A tryptophan on a strand is the most distinctive residue of this site, flanked by an arginine, small hydrophobic side chains and a proline-rich loop. The target is an HTH marR-type domain-containing protein from Halobacteria, possibly just one domain of it, and the binder is a nanobody. Every structure and binding effect described here is computed rather than measured.

Target sequence: MAGRPKDVSDDEILQEVALAPGPIVTAPELADRLDMSGTGVNKRLDQLVDDGYLHERQVGANAIVYWLTDEGRVRVAEA

Starting nanobody: EVQLVESGGGVVQPGGSLRLSCVASRITFRLDLVAWYRQTPGNQRDWLATIIDEDEKMYADSVKGRFTVSRDNAKNTVYLQMNSLRPEDTALYYCRDHLNNYWGQGTLVTVSS

Predicted complex (target, then binder):
Amino acid sequence: MAGRPKDVSDDEILQEVALAPGPIVTAPELADRLDMSGTGVNKRLDQLVDDGYLHERQVGANAIVYWLTDEGRVRVAEA
Amino acid sequence: EVQLVESGGGVVQPGGSLRLSCVASRITFRLDLVAWYRQTPGNQRDWLATIIDEDEKMYADSVKGRFTVSRDNAKNTVYLQMNSLRPEDTALYYCRDHLNNYWGQGTLVTVSS
């Protein structure tokens, strides 16, 4: 039952953030790259922010951007 | 359609300084998330620095401590202050609006003795 193809790990999410140009991402950008639903990626990003691996910032009226904290960078480097 | 316009490039001796500017072609288009890149012939664009609004700033290791990104909200202008310039900093420098993926045409910086 475990191991469905679309079960994206936290480490996969954090690595995709690390590889993003600039190095920041939006939730729709991550959803597209990771083949996740918008609701699903938003839930996972909220959890990663709460766990201290991502920073979150509203930019302009409609965009929220994310980038790695120092702890997130360490986690990606050790994964 | 919005275009970004870089300025401030030029020729400078090693150890010198330059300040680059980035503005939007439309005065009402806000530059809330801007990144700077540079490119040498035959290579991909290298990310250098990013600024969100006026205060969240990120730098590539290769320029950290030498380059400073800033934004003047009143002028809707983003700056890249480049200090302690080296010959390897010679490149075409671009600003990018990261949210909308708009780029400028670039401003050339040449560092030579």

Numbering runs sequentially along each chain, without an antibody scheme. Each round edits the working design, the best nanobody so far.

What does the edit aspartate 53 to histidine do in the binder's CDR2?

Result: Predicted binding is essentially unchanged. Asp53 forms a salt bridge with the target's Arg57, whereas histidine hydrogen bonds to that arginine and touches Val59. The new contacts may offset the lost charge pairing. The working design keeps Asp53.

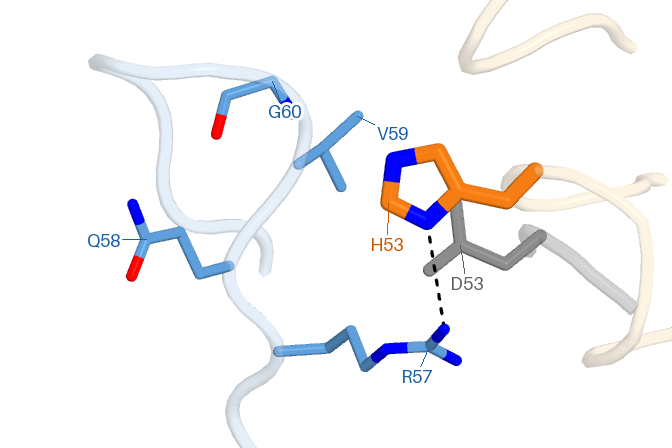
Aspartate 53 to histidine near the target's Arg57 and Val59, with the old side chain gray, the new one orange and target residues blue. Only one of the repeated predictions is pictured each time, with dashes for its possible hydrogen bonds; the text counts only contacts that most of the models share.

What happens with isoleucine 52 to tryptophan in CDR2, plus histidine 98 to valine and leucine 99 to tyrosine in CDR3?

Result: Predicted binding is reduced, and the variant cannot be placed reliably. In the working design, Ile52 lies against the target's Arg57, Val59 and Trp67, His98 hydrogen bonds to its Ile24 backbone, and Leu99 meets its Val59 and Ala63. The new rings may crowd these spots, but no edit can be singled out. All are dropped.

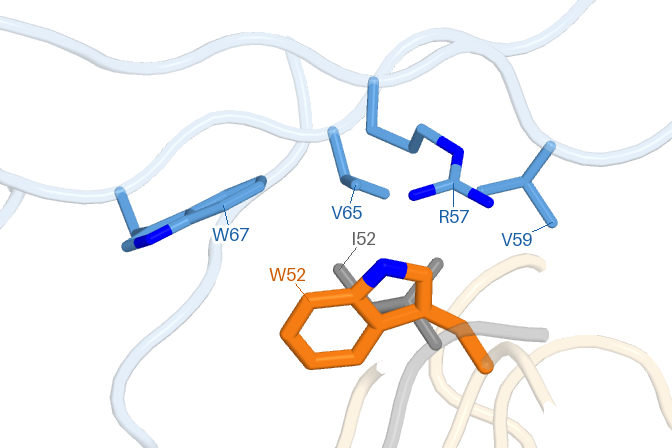
Isoleucine 52 to tryptophan, with the target's Arg57, Val59, Val65 and Trp67.

How about leucine 33 to alanine in CDR1, with isoleucine 52 to glutamate and leucine 99 to phenylalanine?

Result: The set is predicted to destabilize the complex greatly, leaving its geometry uncertain. Alanine may fall short of the target's Ile24, which Leu33 touches, while glutamate brings charge into a largely nonpolar contact and phenylalanine adds bulk. Any of these could be responsible, and none is kept.

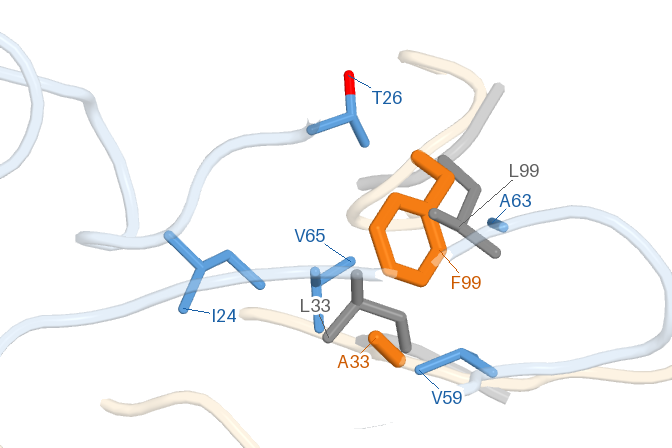
Leucine 99 to phenylalanine and leucine 33 to alanine, overlaid on the earlier pose near the target's Ile24, Val59 and Ala63.

What follows from methionine 58 to phenylalanine in CDR2?

Result: Predicted binding is improved. Methionine reaches only the target's Trp67, while phenylalanine also covers Pro23 and Ile24, its flat ring plausibly suiting this nonpolar patch. Elsewhere, the binder's Trp47 gains contact with the target's Pro21, and its Arg96 and His98 engage the target's Glu29, the arginine through a salt bridge. Phe58 joins the working design.

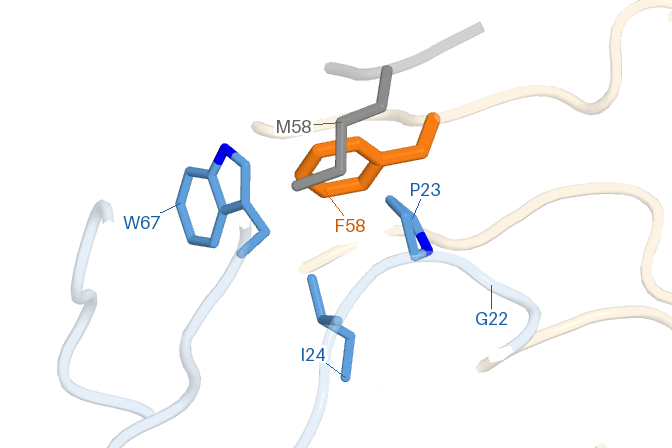
Methionine 58 to phenylalanine, with the target's Pro23, Ile24 and Trp67.

What about phenylalanine 29 to leucine in CDR1, together with leucine 33 to valine and leucine 99 to isoleucine?

Result: Together they are predicted to stabilize the complex. The binder's residue 29 makes no lasting contact in either form. Residue 33 shifts from the target's Ile24 to Val59, and residue 99 stays against Val59 and Ala63. The beta-branched side chains may fit this surface more closely, though credit cannot be divided. All three edits carry forward.

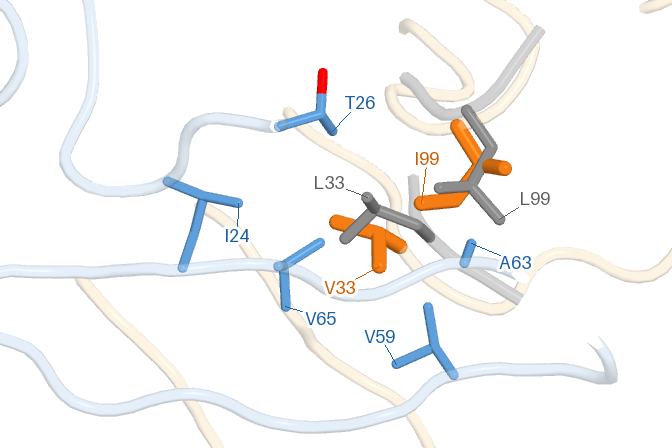
Leucine 99 to isoleucine and leucine 33 to valine, with the target's Ile24, Val59 and Ala63.

How does the binder fare with threonine 50 to methionine in CDR2, phenylalanine 58 to leucine and histidine 98 to tyrosine?

Result: Predicted binding is sharply reduced, with no trustworthy arrangement of the chains. Thr50 only grazes the target's Pro23 and Ile24, and His98 now touches Ile24 and hydrogen bonds to the target's Glu29. Enlarging both while removing the Phe58 ring may spoil the fit around that loop. The edits are discarded.

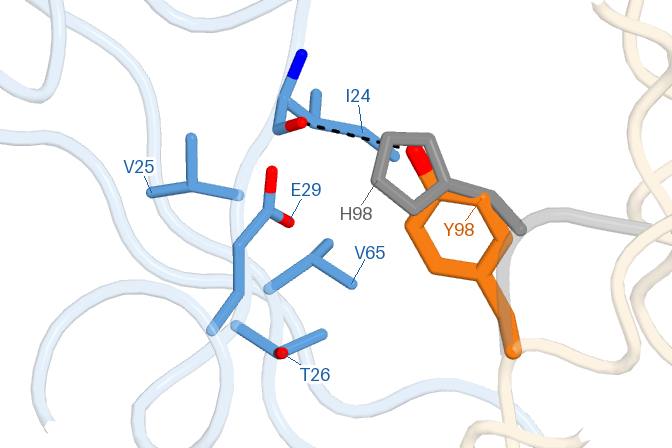
Histidine 98 to tyrosine, with the target's Ile24, Thr26 and Glu29.

What does histidine 98 to leucine do?

Result: Predicted binding stays about level. Leucine loses the hydrogen bond to the target's Glu29 but still rests against Ile24, which the binder's Thr50 now also contacts. That bond therefore seems dispensable if nonpolar contact remains. His98 stays.

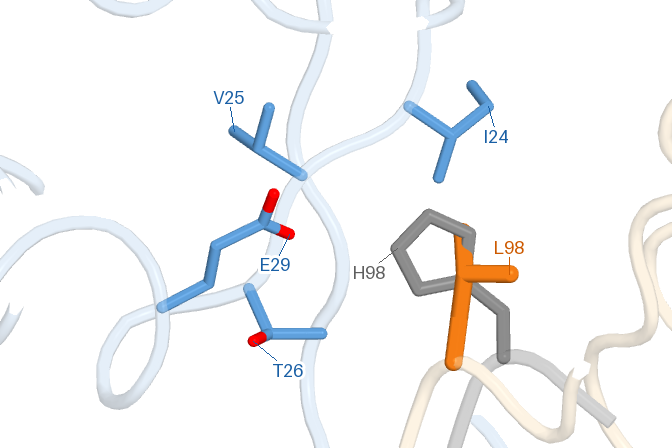
Histidine 98 to leucine, with the target's Ile24 and Glu29.

What comes of aspartate 32 to glutamate in CDR1, isoleucine 52 to glycine and isoleucine 99 to leucine?

Result: A large destabilization is predicted, and the binder has no dependable placement. Asp32 and Ile99 both touch the target's Val59 beforehand, and Ile52 spans its Ile24, Arg57 and Trp67. Glycine could leave a hollow there, although the other edits may contribute. The working design stands.

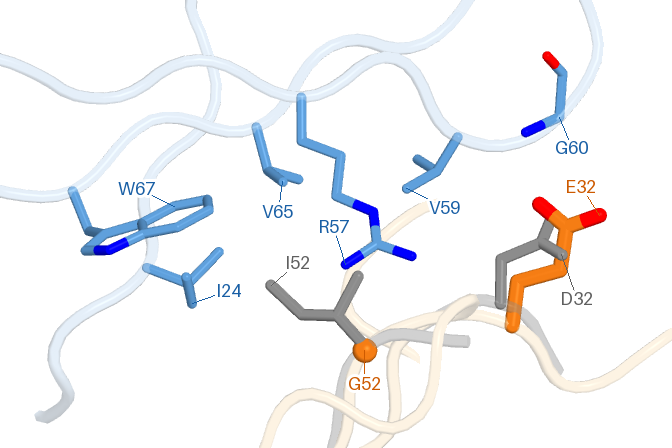
Isoleucine 52 to glycine and aspartate 32 to glutamate, overlaid on the earlier pose near the target's Arg57, Val59 and Trp67.

What is the effect of phenylalanine 58 to glycine?

Result: Predicted binding is greatly reduced, and the model settles on no clear complex. Glycine has no side chain to cover the target's Pro23, Ile24 and Trp67, and may also loosen the binder's backbone. Phe58 is retained.

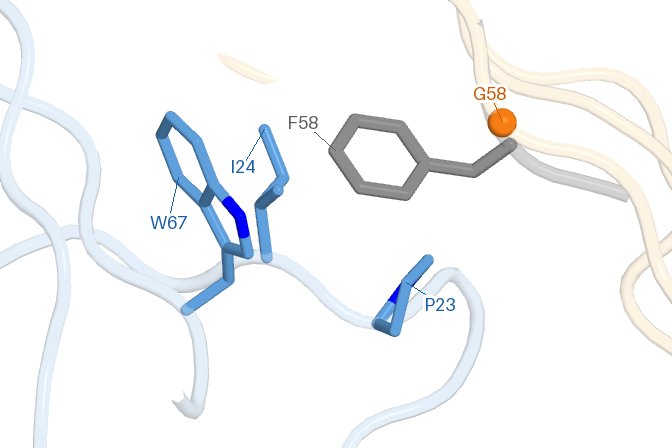
Phenylalanine 58 to glycine, with the target's Pro23, Ile24 and Trp67.

And phenylalanine 58 to methionine?

Result: This is predicted to destabilize the complex markedly. Methionine touches the same target residues as the ring. The binder's Thr50 and His98 even gain hydrogen bonds to the target's backbone at Gly22 and Ile24, and its Ile52 reaches Val65. The contacts do not explain the loss, though a rigid ring may fill the patch better than a flexible chain. Phe58 stays.

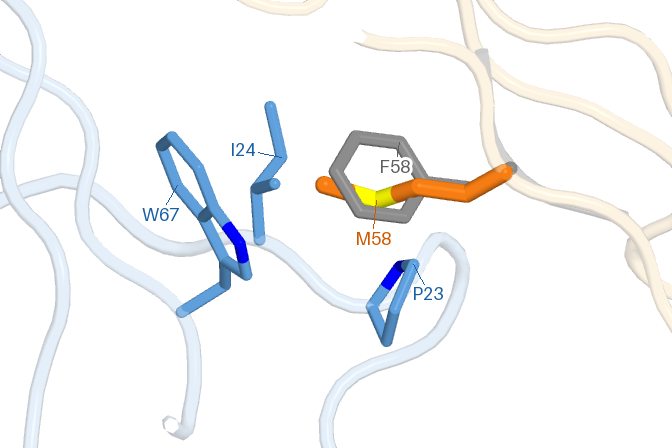
Phenylalanine 58 to methionine, with the target's Pro23, Ile24 and Trp67.

What if threonine 50 to phenylalanine accompanies aspartate 53 to tryptophan and phenylalanine 58 to valine?

Result: Predicted binding falls steeply, and the docking is unresolved. The set adds bulk beside the target's Pro23 and Ile24, removes the charge paired with Arg57, and shrinks the side chain facing Trp67. These effects cannot be separated, and nothing carries forward.

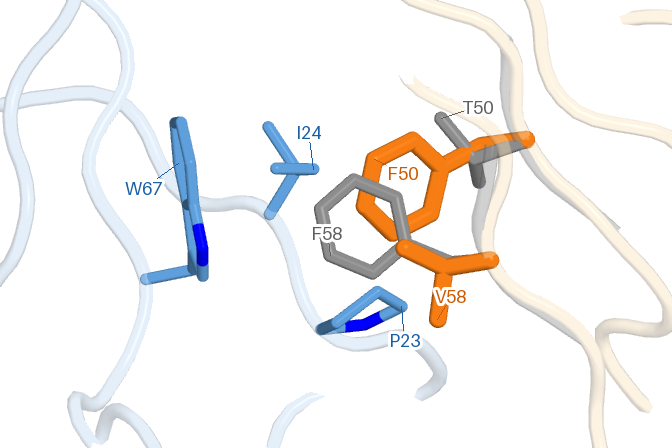
Threonine 50 to phenylalanine and phenylalanine 58 to valine, overlaid on the earlier pose near the target's Pro23, Ile24 and Trp67.

How does threonine 50 to tyrosine fare?

Result: Predicted binding is much reduced. Where threonine merely brushes the target's loop, tyrosine presses against Gly22, Pro23 and Ile24. More contact need not mean a better fit, and the ring may be too large for this space. Thr50 remains.

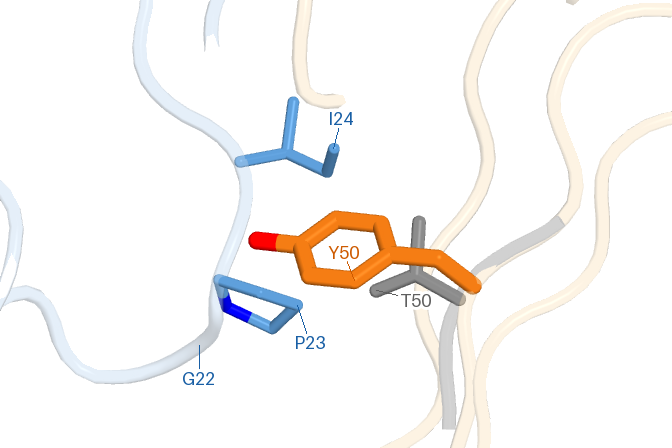
Threonine 50 to tyrosine, with the target's Gly22, Pro23 and Ile24.

What happens with valine 33 to leucine, threonine 50 to glycine and, also in CDR2, aspartate 55 to arginine?

Result: The complex is predicted to be strongly destabilized, with no credible binding mode. Asp55 sits just within reach of the target's Arg57, so arginine there could be repelled. Leucine also alters the contact with the target's Val59, and glycine removes a side chain beside its Pro23. The cause stays open, and the set is dropped.

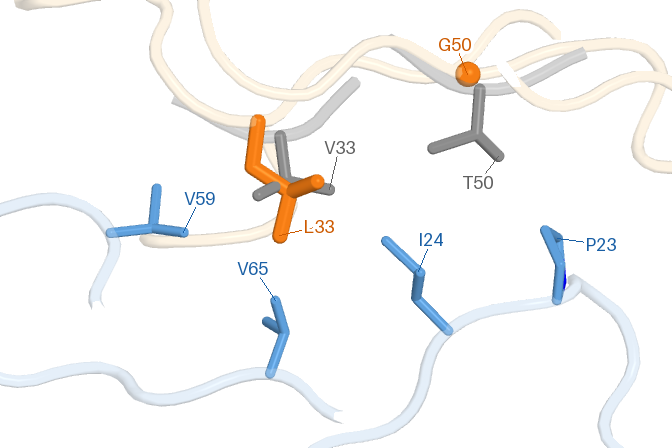
Valine 33 to leucine and threonine 50 to glycine, overlaid on the earlier pose near the target's Pro23, Ile24 and Val59.

What does glutamate 56 to aspartate do in CDR2?

Result: Predicted binding shows no real change. The shorter acid still touches the target's Trp67 and adds a salt bridge to Arg57, while the binder's His98 hydrogen bonds to the Ile24 backbone. With Asp53 already paired to that arginine, another partner may add little. Glu56 is kept.

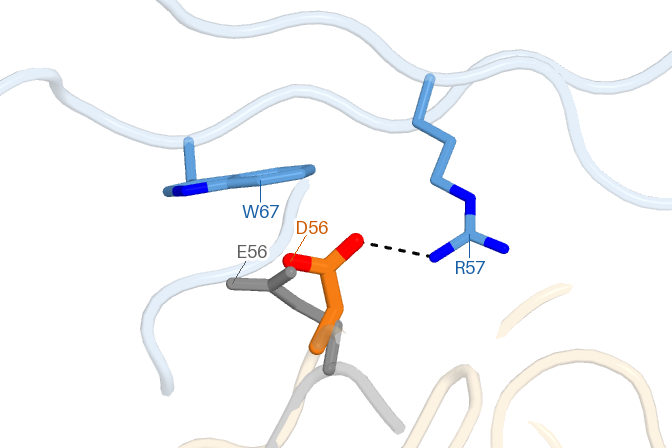
Glutamate 56 to aspartate, with the target's Arg57 and Trp67.

What about aspartate 32 to serine?

Result: Predicted binding is improved. Aspartate lies against the target's Val59, which serine hardly reaches. The binder's Leu31 now meets the target's Gly60 and its Val33 meets Val65, while Ile52 loses Arg57 and Ile99 loses Val59. Removing a charge beside a nonpolar residue may let CDR1 settle closer. Ser32 enters the working design.

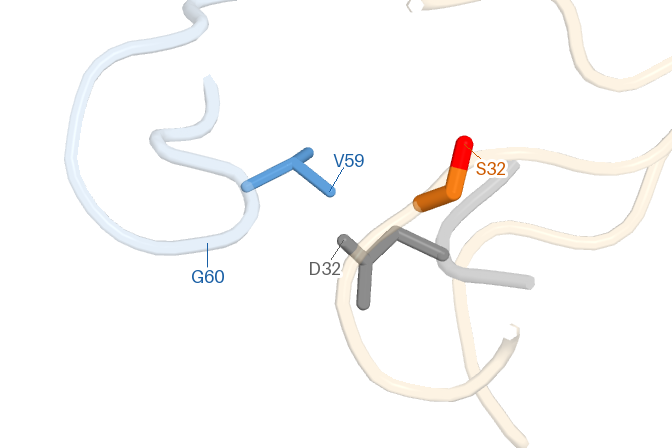
Aspartate 32 to serine, with the target's Val59 and Gly60.

What follows from isoleucine 52 to valine, glutamate 56 to valine and phenylalanine 58 to methionine?

Result: Predicted binding is reduced. Residue 52 trades the target's Trp67 for Arg57, residues 56 and 58 keep their partners, and Thr50 gains a hydrogen bond to the target's Gly22 backbone. Methionine 58 is a likely contributor, given its earlier effect alone. None is adopted.

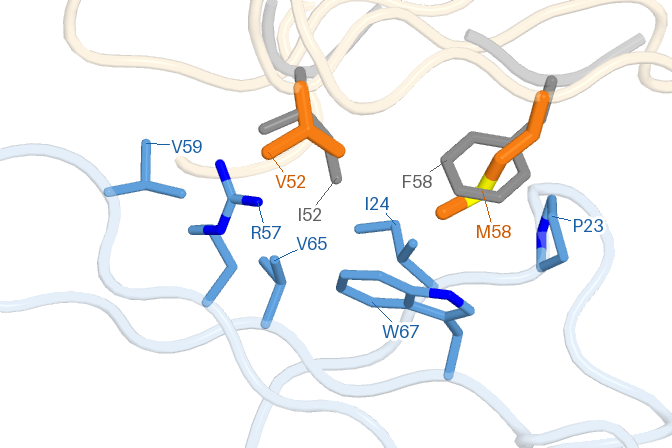
Phenylalanine 58 to methionine and isoleucine 52 to valine, with the target's Pro23, Ile24, Arg57 and Trp67.

The best design overall carries Leu29, Ser32, Val33, Phe58 and Ile99. Its predicted binding is greatly improved over the start, and its interface is modelled with confidence.

Final nanobody: EVQLVESGGGVVQPGGSLRLSCVASRITLRLSVVAWYRQTPGNQRDWLATIIDEDEKFYADSVKGRFTVSRDNAKNTVYLQMNSLRPEDTALYYCRDHINNYWGQGTLVTVSS

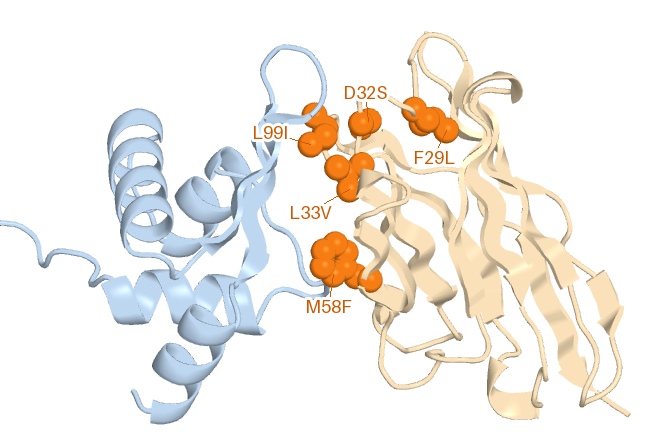
The whole final complex, with the target pale blue, the binder pale orange and side chains that differ from the start as orange spheres.

What does this target want from a binder? The predictions favor nonpolar cover for its Pro23, Ile24 and Trp67, above all from phenylalanine at binder position 58, with framework Trp47 along the target's Pro21 to Pro23 and Ile52 beside Trp67. They favor small, uncharged serine at binder position 32. Val33 and Ile99, supported only as part of a set, cover the patch around the target's Val59, Ala63 and Val65.

There is more freedom at binder position 53, where aspartate or histidine partners the target's Arg57, at 56, where either acid serves, and at 98, where histidine or leucine meets the target's Ile24. The predictions argue against glycine or methionine at 58 and tyrosine at 50. Every variant that replaces Thr50 or Ile52 fares worse, though mostly alongside other edits, and extra polar contacts alone do not reliably improve predicted binding.